Student: What surface does this 92-residue minibinder cover on its target, a RelE/StbE family addiction module toxin from Pseudomonadota?

Target: MTLAVVWSDDATTDFLDILDYIAERNVAAADRLEALIQHAADRLPDHPYIHRPGRIAGTREAIVHPNYILVYRVAIHAIEVLAVLHARQRYP

Starting binder: SILDNIEVSERIFVPTKKGNLRLVKKSLPKPFKNLKPEVEVDKDIEEVYFLLYLFNKKTGKFYTVRVKAKASEVEKAIKKVIKKAEEKVKAN

Backbone model:
């Protein structure tokens, strides 16, 4: 049984903001990044714990592109994507 | 009009009931005047994100416009997008 992947409102906004920014420079690059991030998120259930622990307790960080990180949590019934960050972005 | 040199392509995302984010429409570039105020989404979808990638053929510049809208108000969302597109092109 594969866990569902659920995006928070914040993660959705992060993702779309990144696409907006990239598309104003290179639409093809934005399309490639969209596909790459979606595929990486969809594969999180395959190996939920392979990625490094996140800065926030209970979270993990998947480096899906040299410049982009998915912050996620493994919940009982789902993988919860909490944020999409630029690799040098400060958080929490 | 101010948009005569603008090509547009659409990217439409829907958050599903479970919180998954899905790309449901990706169009090829077309003249902005050919943008149709219609999209067909499932009846259980409440919100959509319209992303428009704009390209000014005269200047070579790219722009983005994004609108979050209720699925029941797609036509109103298209009017917002057109207004935002005009504002972006006018500012540049």

Tutor: Its strands lie across a largely helical face, where nonpolar side chains sit among acidic ones, and meet a strand near the target's N-terminus. All structures and outcomes here are inferred from computed predictions, with nothing measured. Each step tries one swap in the binder against the reference, the best design so far.

Student: The first swap is Lys88His, in the binder's helix, where lysine grazes target Glu24. Where does the variant stand relative to the reference?

Tutor: Far behind in predicted binding. Histidine makes no lasting contact, the binder shifts, and interactions elsewhere go, including the backbone hydrogen bond from binder Gly19 to target Trp7. Lysine's charge may help orient the binder on this acidic face.

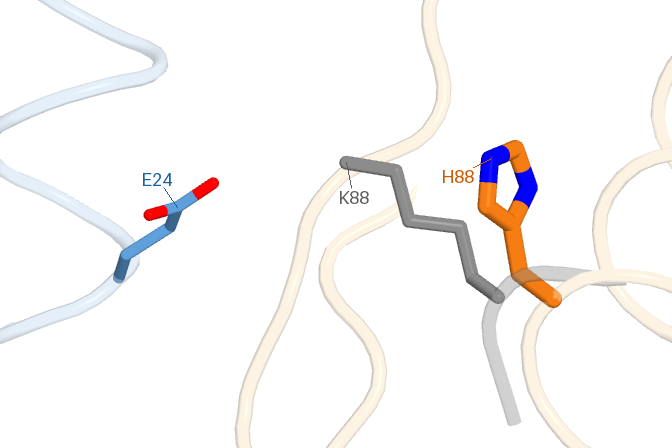
Binder Lys88His near target Glu24, with the old side chain gray, the new one orange and the target residue blue. Only one of the repeated predictions is pictured each time, with dashes for its possible hydrogen bonds; some don't hold up in repeat predictions, and the text doesn't count them.

Student: Binder Arg66, in the fourth strand, rests on target Leu16 and forms salt bridges with Asp17 and Asp20. Does Arg66Ala outperform the reference?

Tutor: No, it is predicted to underperform badly. The binder sits differently, with alanine against target Asp31. The two salt bridges probably help anchor the original arrangement, which a methyl group cannot do.

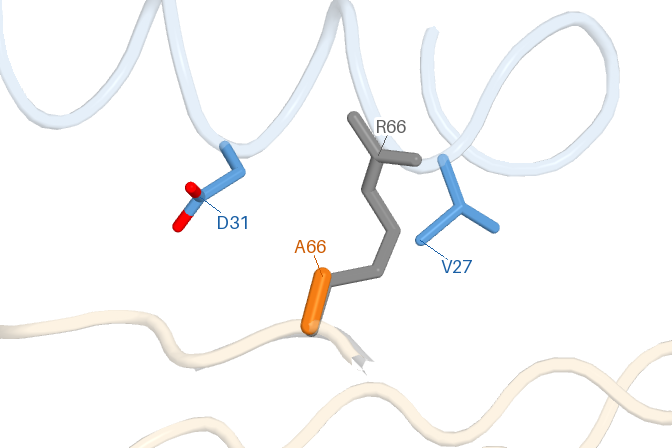
Arg66Ala with target Val27 and Asp31, the old binder overlaid on the new pose.

Student: Binder Lys18, in a loop, just brushes target Val6. How does predicted affinity change with Lys18Leu?

Tutor: It falls sharply. Leucine only skims target Ala4, Val5 and Val6, while binder Phe13 loses its packing against target Leu19. These small changes don't explain so large a drop.

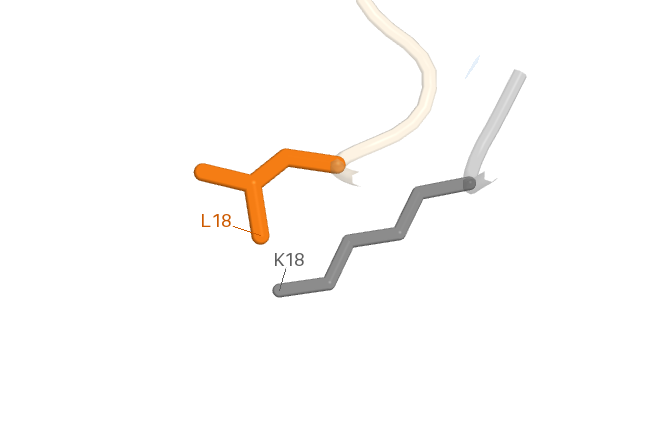
Lys18Leu, with no target residue near enough to be drawn.

Student: Binder Thr64, in the fourth strand, lies against target Asp20 and Glu24, hydrogen bonding to the latter through both backbone and side chain. Is Thr64Ala a weaker or stronger partner?

Tutor: Much weaker, the prediction suggests, and the variant cannot be placed reliably. Alanine has no hydroxyl and less bulk, so threonine's bonding and fit probably help hold this arrangement.

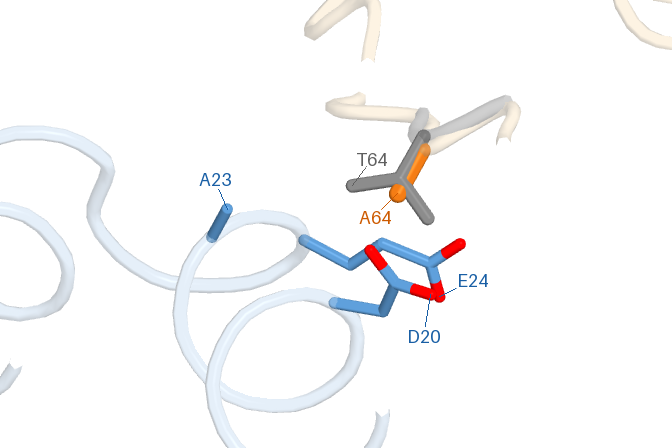
Thr64Ala overlaid on the earlier design's pose, with target Asp20, Ala23 and Glu24.

Student: Binder Leu23, in the second strand, leans on target Glu34. Does Leu23Arg hurt binding?

Tutor: Yes, it hurts predicted binding greatly. Arginine forms salt bridges with target Asp31 and Glu34, but binder Lys26 loses its own bridge to Asp31. The new charge may compete with its neighbour while giving up leucine's nonpolar fit.

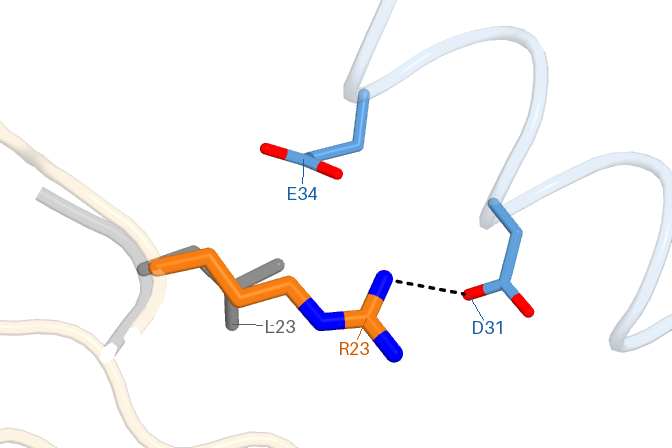
Leu23Arg beside target Asp31 and Glu34.

Student: Binder Tyr63, in the fourth strand, hardly reaches target Glu24. Assess whether Tyr63Met damages binding.

Tutor: It doesn't; predicted binding improves, and this becomes the reference. Methionine has equally little contact with that glutamate, and binder Glu47 now sits near the like-charged target Asp9. Neither observation accounts for the gain.

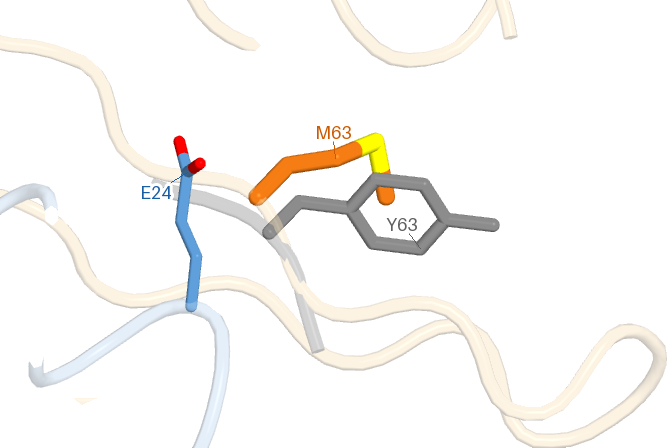
Tyr63Met near target Glu24.

Student: With Met63 carried forward, Leu23His replaces the leucine resting on target Glu34. Where does that stand?

Tutor: Behind the reference, as modelled. Histidine still lies against that glutamate. Since arginine also loses here, a nonpolar side chain may better suit the glutamate's carbon stem.

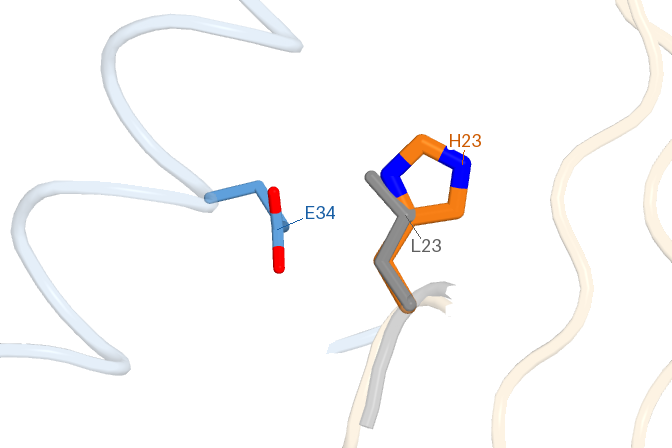
Leu23His beside target Glu34.

Student: Thr64His replaces the threonine that touches target Asp20 and hydrogen bonds to Glu24. Is it fair to say it outperforms the reference?

Tutor: No, predicted performance is on par, so threonine stays. The binder adopts a different pose, with histidine touching and hydrogen bonding to target Asp31 and Glu34. The tie therefore doesn't show that histidine can do threonine's job.

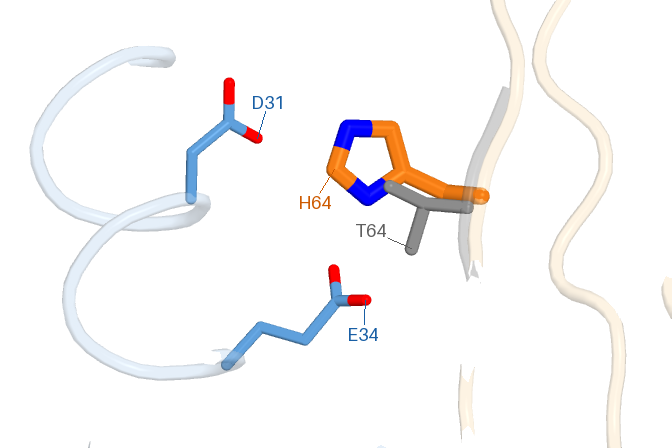
Thr64His with target Asp31 and Glu34, the old binder overlaid on the new pose.

Student: In this reference, binder Lys18 rests against target Ala4. What does Lys18Tyr do to predicted affinity?

Tutor: It falls steeply, and no dependable pose emerges. Both leucine and tyrosine fare poorly here, suggesting that the loop benefits from lysine's charge or flexibility.

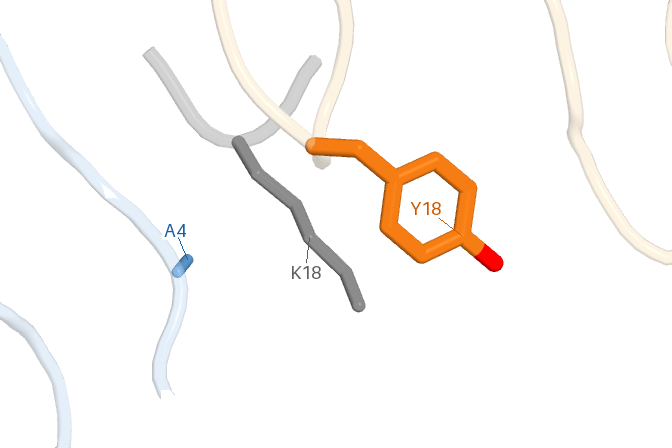
Lys18Tyr overlaid on the earlier design's pose, with target Ala4.

Student: Binder Leu21, in the second strand, nestles against target Trp7, Thr12 and Phe15, and its backbone hydrogen bonds to Gln38. Is Leu21Trp weaker or stronger?

Tutor: Far weaker, it appears from the prediction. Tryptophan keeps the backbone bond and the contact with target Thr12, but loses both aromatic partners. Its double ring is probably too bulky for the space.

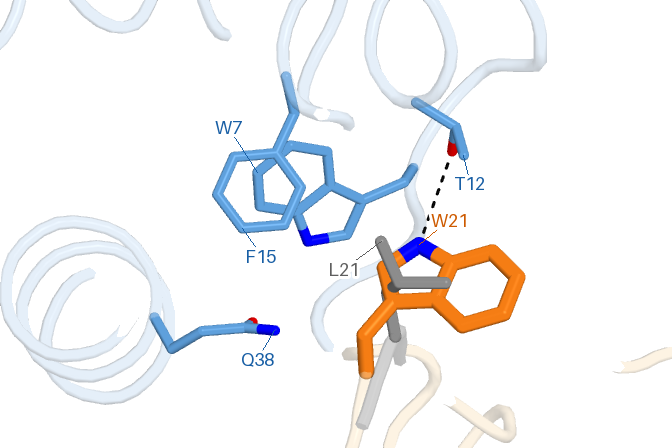
Leu21Trp among target Trp7, Thr12, Phe15 and Gln38.

Student: Binder Met63 only grazes target Glu24. Does Met63Arg hurt?

Tutor: Yes, modelled binding suffers severely, and the binder's placement becomes uncertain. A nearby acid is no guarantee that a positive charge helps. Methionine may instead suit the binder's own packing better than arginine or tyrosine does.

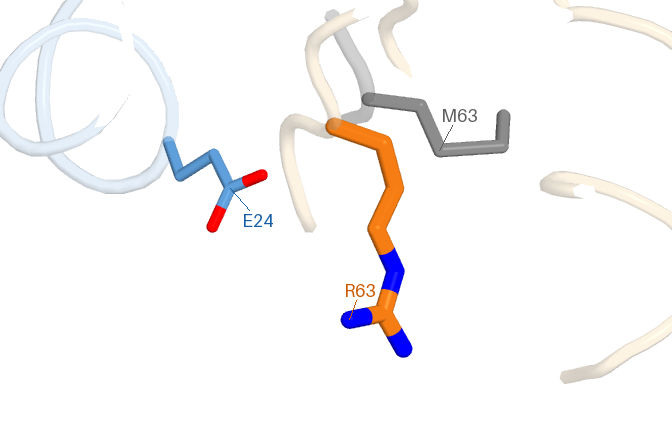
Met63Arg near target Glu24.

Student: Binder Pro15, in the first strand, has no consistent contact with the target. Does Pro15Lys damage binding?

Tutor: It doesn't; predicted binding improves greatly, making this the reference. Lysine forms a salt bridge with target Asp9, hydrogen bonds to the backbone of Trp7, and both touches and hydrogen bonds to Thr12. Binder Phe13 and Lys26 gain packing against target Phe15 and Asp31 respectively, though binder Asn20 loses its backbone pairing with target Val5. Lysine's reach and charge probably drive the gain, and removing proline may also relax the strand.

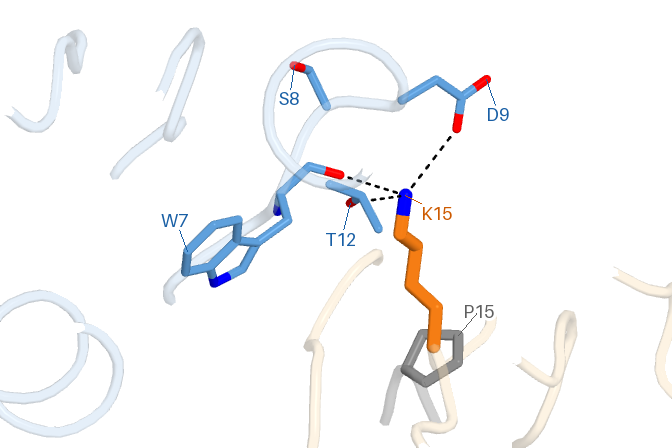
Pro15Lys with target Trp7, Ser8, Asp9 and Thr12.

Student: Keeping Lys15 and Met63, Leu21Tyr replaces the leucine against target Trp7, Thr12 and Phe15. Where does it rank?

Tutor: Far behind the reference in predicted binding. Tyrosine keeps those partners and adds target Leu16 and a backbone hydrogen bond to Gln38. However, binder Phe13 parts from target Phe15 and Leu19, and binder Lys15 loses its hydrogen bond to target Thr12. The ring seems to gain contacts at its neighbours' expense.

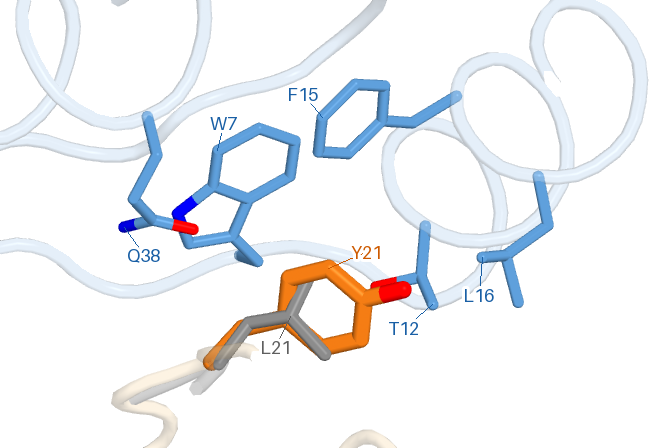
Leu21Tyr among target Trp7, Thr12, Phe15, Leu16 and Gln38.

Student: Binder Tyr53, in the third strand, covers target Ala23 and Val27. Does Tyr53Val outperform the reference?

Tutor: No, it is predicted to be on par, and tyrosine stays. Valine scarcely reaches either residue. Binder Phe13 also loses target Phe15, and binder Lys26 loses target Asp31, so these contacts appear dispensable here.

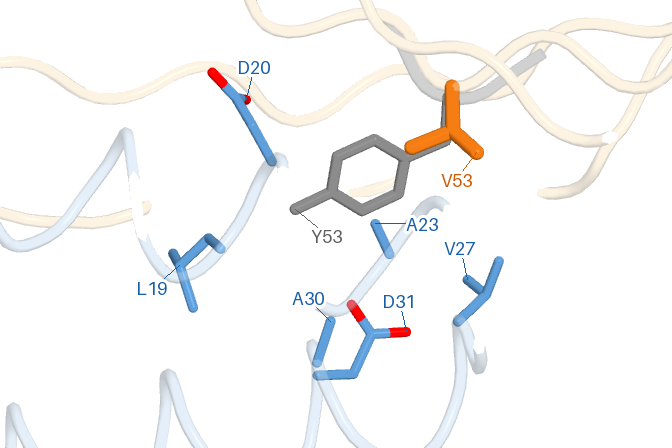
Tyr53Val with nearby target residues, including Ala23 and Val27.

Student: And how does predicted affinity respond to Tyr53Phe, at that same contact with target Ala23 and Val27?

Tutor: It holds steady, leaving the reference unchanged. Phenylalanine covers both residues, so the hydroxyl seems unnecessary. Given valine's result, even the ring may be optional.

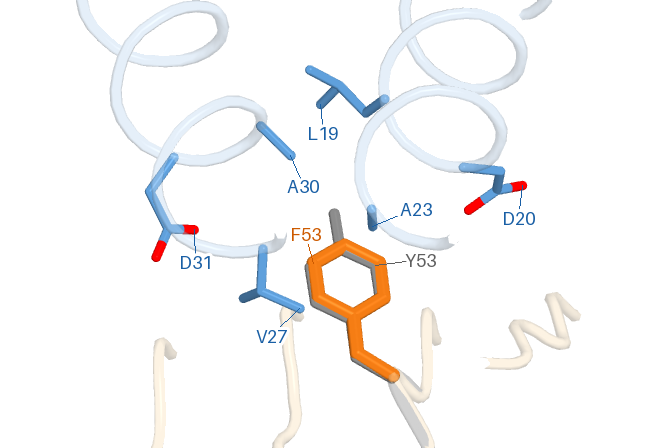
Tyr53Phe with nearby target residues, including Ala23 and Val27.

Student: Binder Asn20, in the second strand, hydrogen bonds to the backbone of target Val5. Is Asn20Lys a weaker or stronger partner?

Tutor: Apparently neither, as computed, so asparagine remains. Lysine merely brushes that valine, suggesting that the hydrogen bond contributes little.

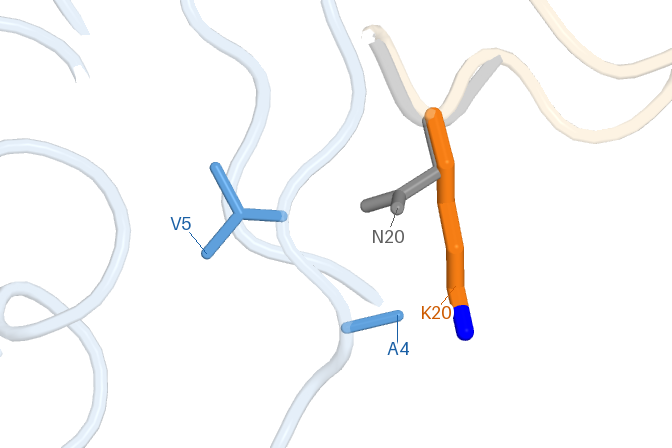
Asn20Lys beside target Ala4 and Val5.

Student: Does Leu21His hurt, replacing the leucine that meets target Trp7, Thr12 and Phe15?

Tutor: Yes, predicted binding is much poorer. Histidine retains those contacts and hydrogen bonds to target Gln38 through backbone and side chain. Yet binder Lys15 loses its hold on target Thr12, and binder Phe13 on target Phe15. All three rings tried here lose heavily, so leucine's branched, nonpolar shape probably fits better.

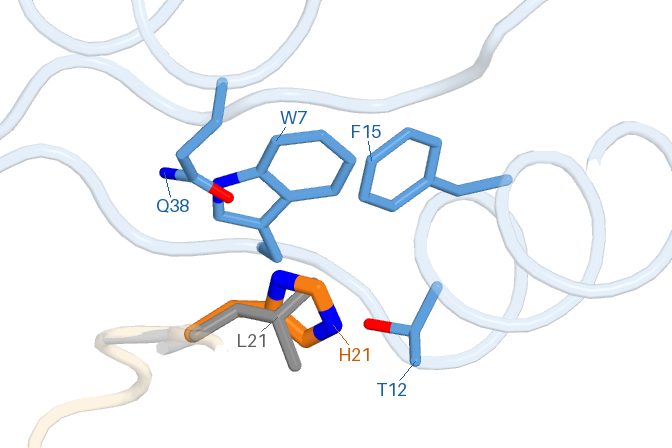
Leu21His among target Trp7, Thr12, Phe15 and Gln38.

Student: Binder Phe62, in the fourth strand, lies on target Glu24 and Val27. Assess whether Phe62Trp damages binding.

Tutor: It doesn't; predicted binding is stable, and phenylalanine is kept. Tryptophan touches the same pair, so there seems to be room for a larger ring but no reward.

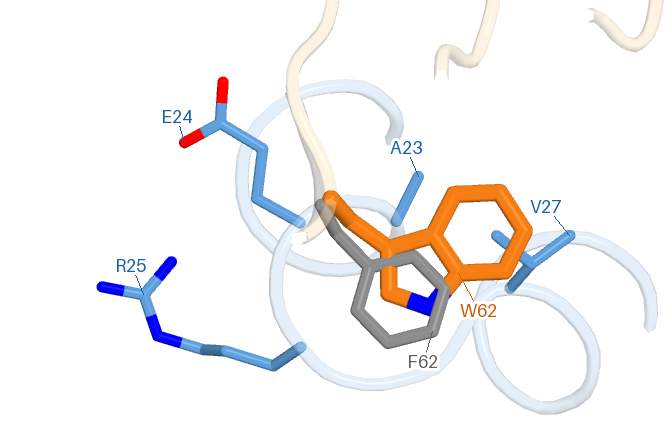
Phe62Trp with target Ala23, Glu24, Arg25 and Val27.

Student: Which design ranks highest overall?

Tutor: The one carrying Tyr63Met and Pro15Lys. It is predicted to bind far better than the start, and its interface is modelled with confidence.

Final binder: SILDNIEVSERIFVKTKKGNLRLVKKSLPKPFKNLKPEVEVDKDIEEVYFLLYLFNKKTGKFMTVRVKAKASEVEKAIKKVIKKAEEKVKAN

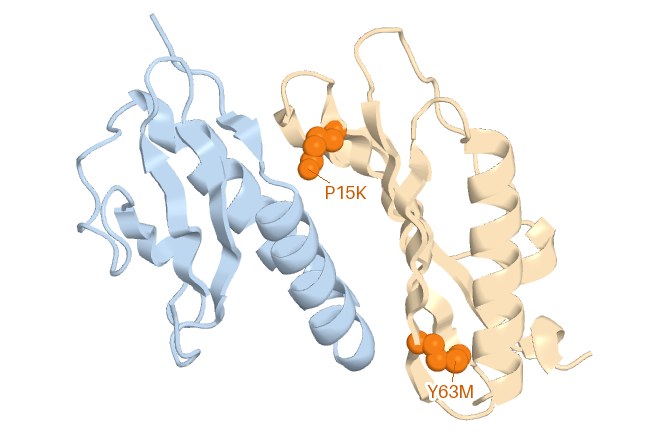
The final complex, with the target pale blue, the binder pale orange, and the side chains from Tyr63Met and Pro15Lys as orange spheres.

Student: So what does this target want from a binder?

Tutor: The predictions favor a nonpolar centre flanked by well-placed charges. In the centre, binder Leu21 meets target Trp7, Thr12 and Phe15, while binder Phe13, Tyr49 and Leu51, none of them varied, gather around target Leu16. On one flank, binder Lys15 reaches target Asp9, near the backbone pairing of binder Gly19 with target Trp7. On the other, binder Arg66 pairs with target Asp17 and Asp20, and the hydroxyl of binder Thr64 bonds to target Glu24.

They also favor the binder's Met63, Lys18 and Lys88, despite sparse contacts, and its nonpolar Leu23. Binder positions 20, 53 and 62 tolerate the swaps tried. The predictions argue against proline at 15, rings at 21, alanine at 64 or 66, and arginine at 23 or 63 merely because an acid is close. On this surface, a new contact should be weighed against the neighbouring ones it displaces.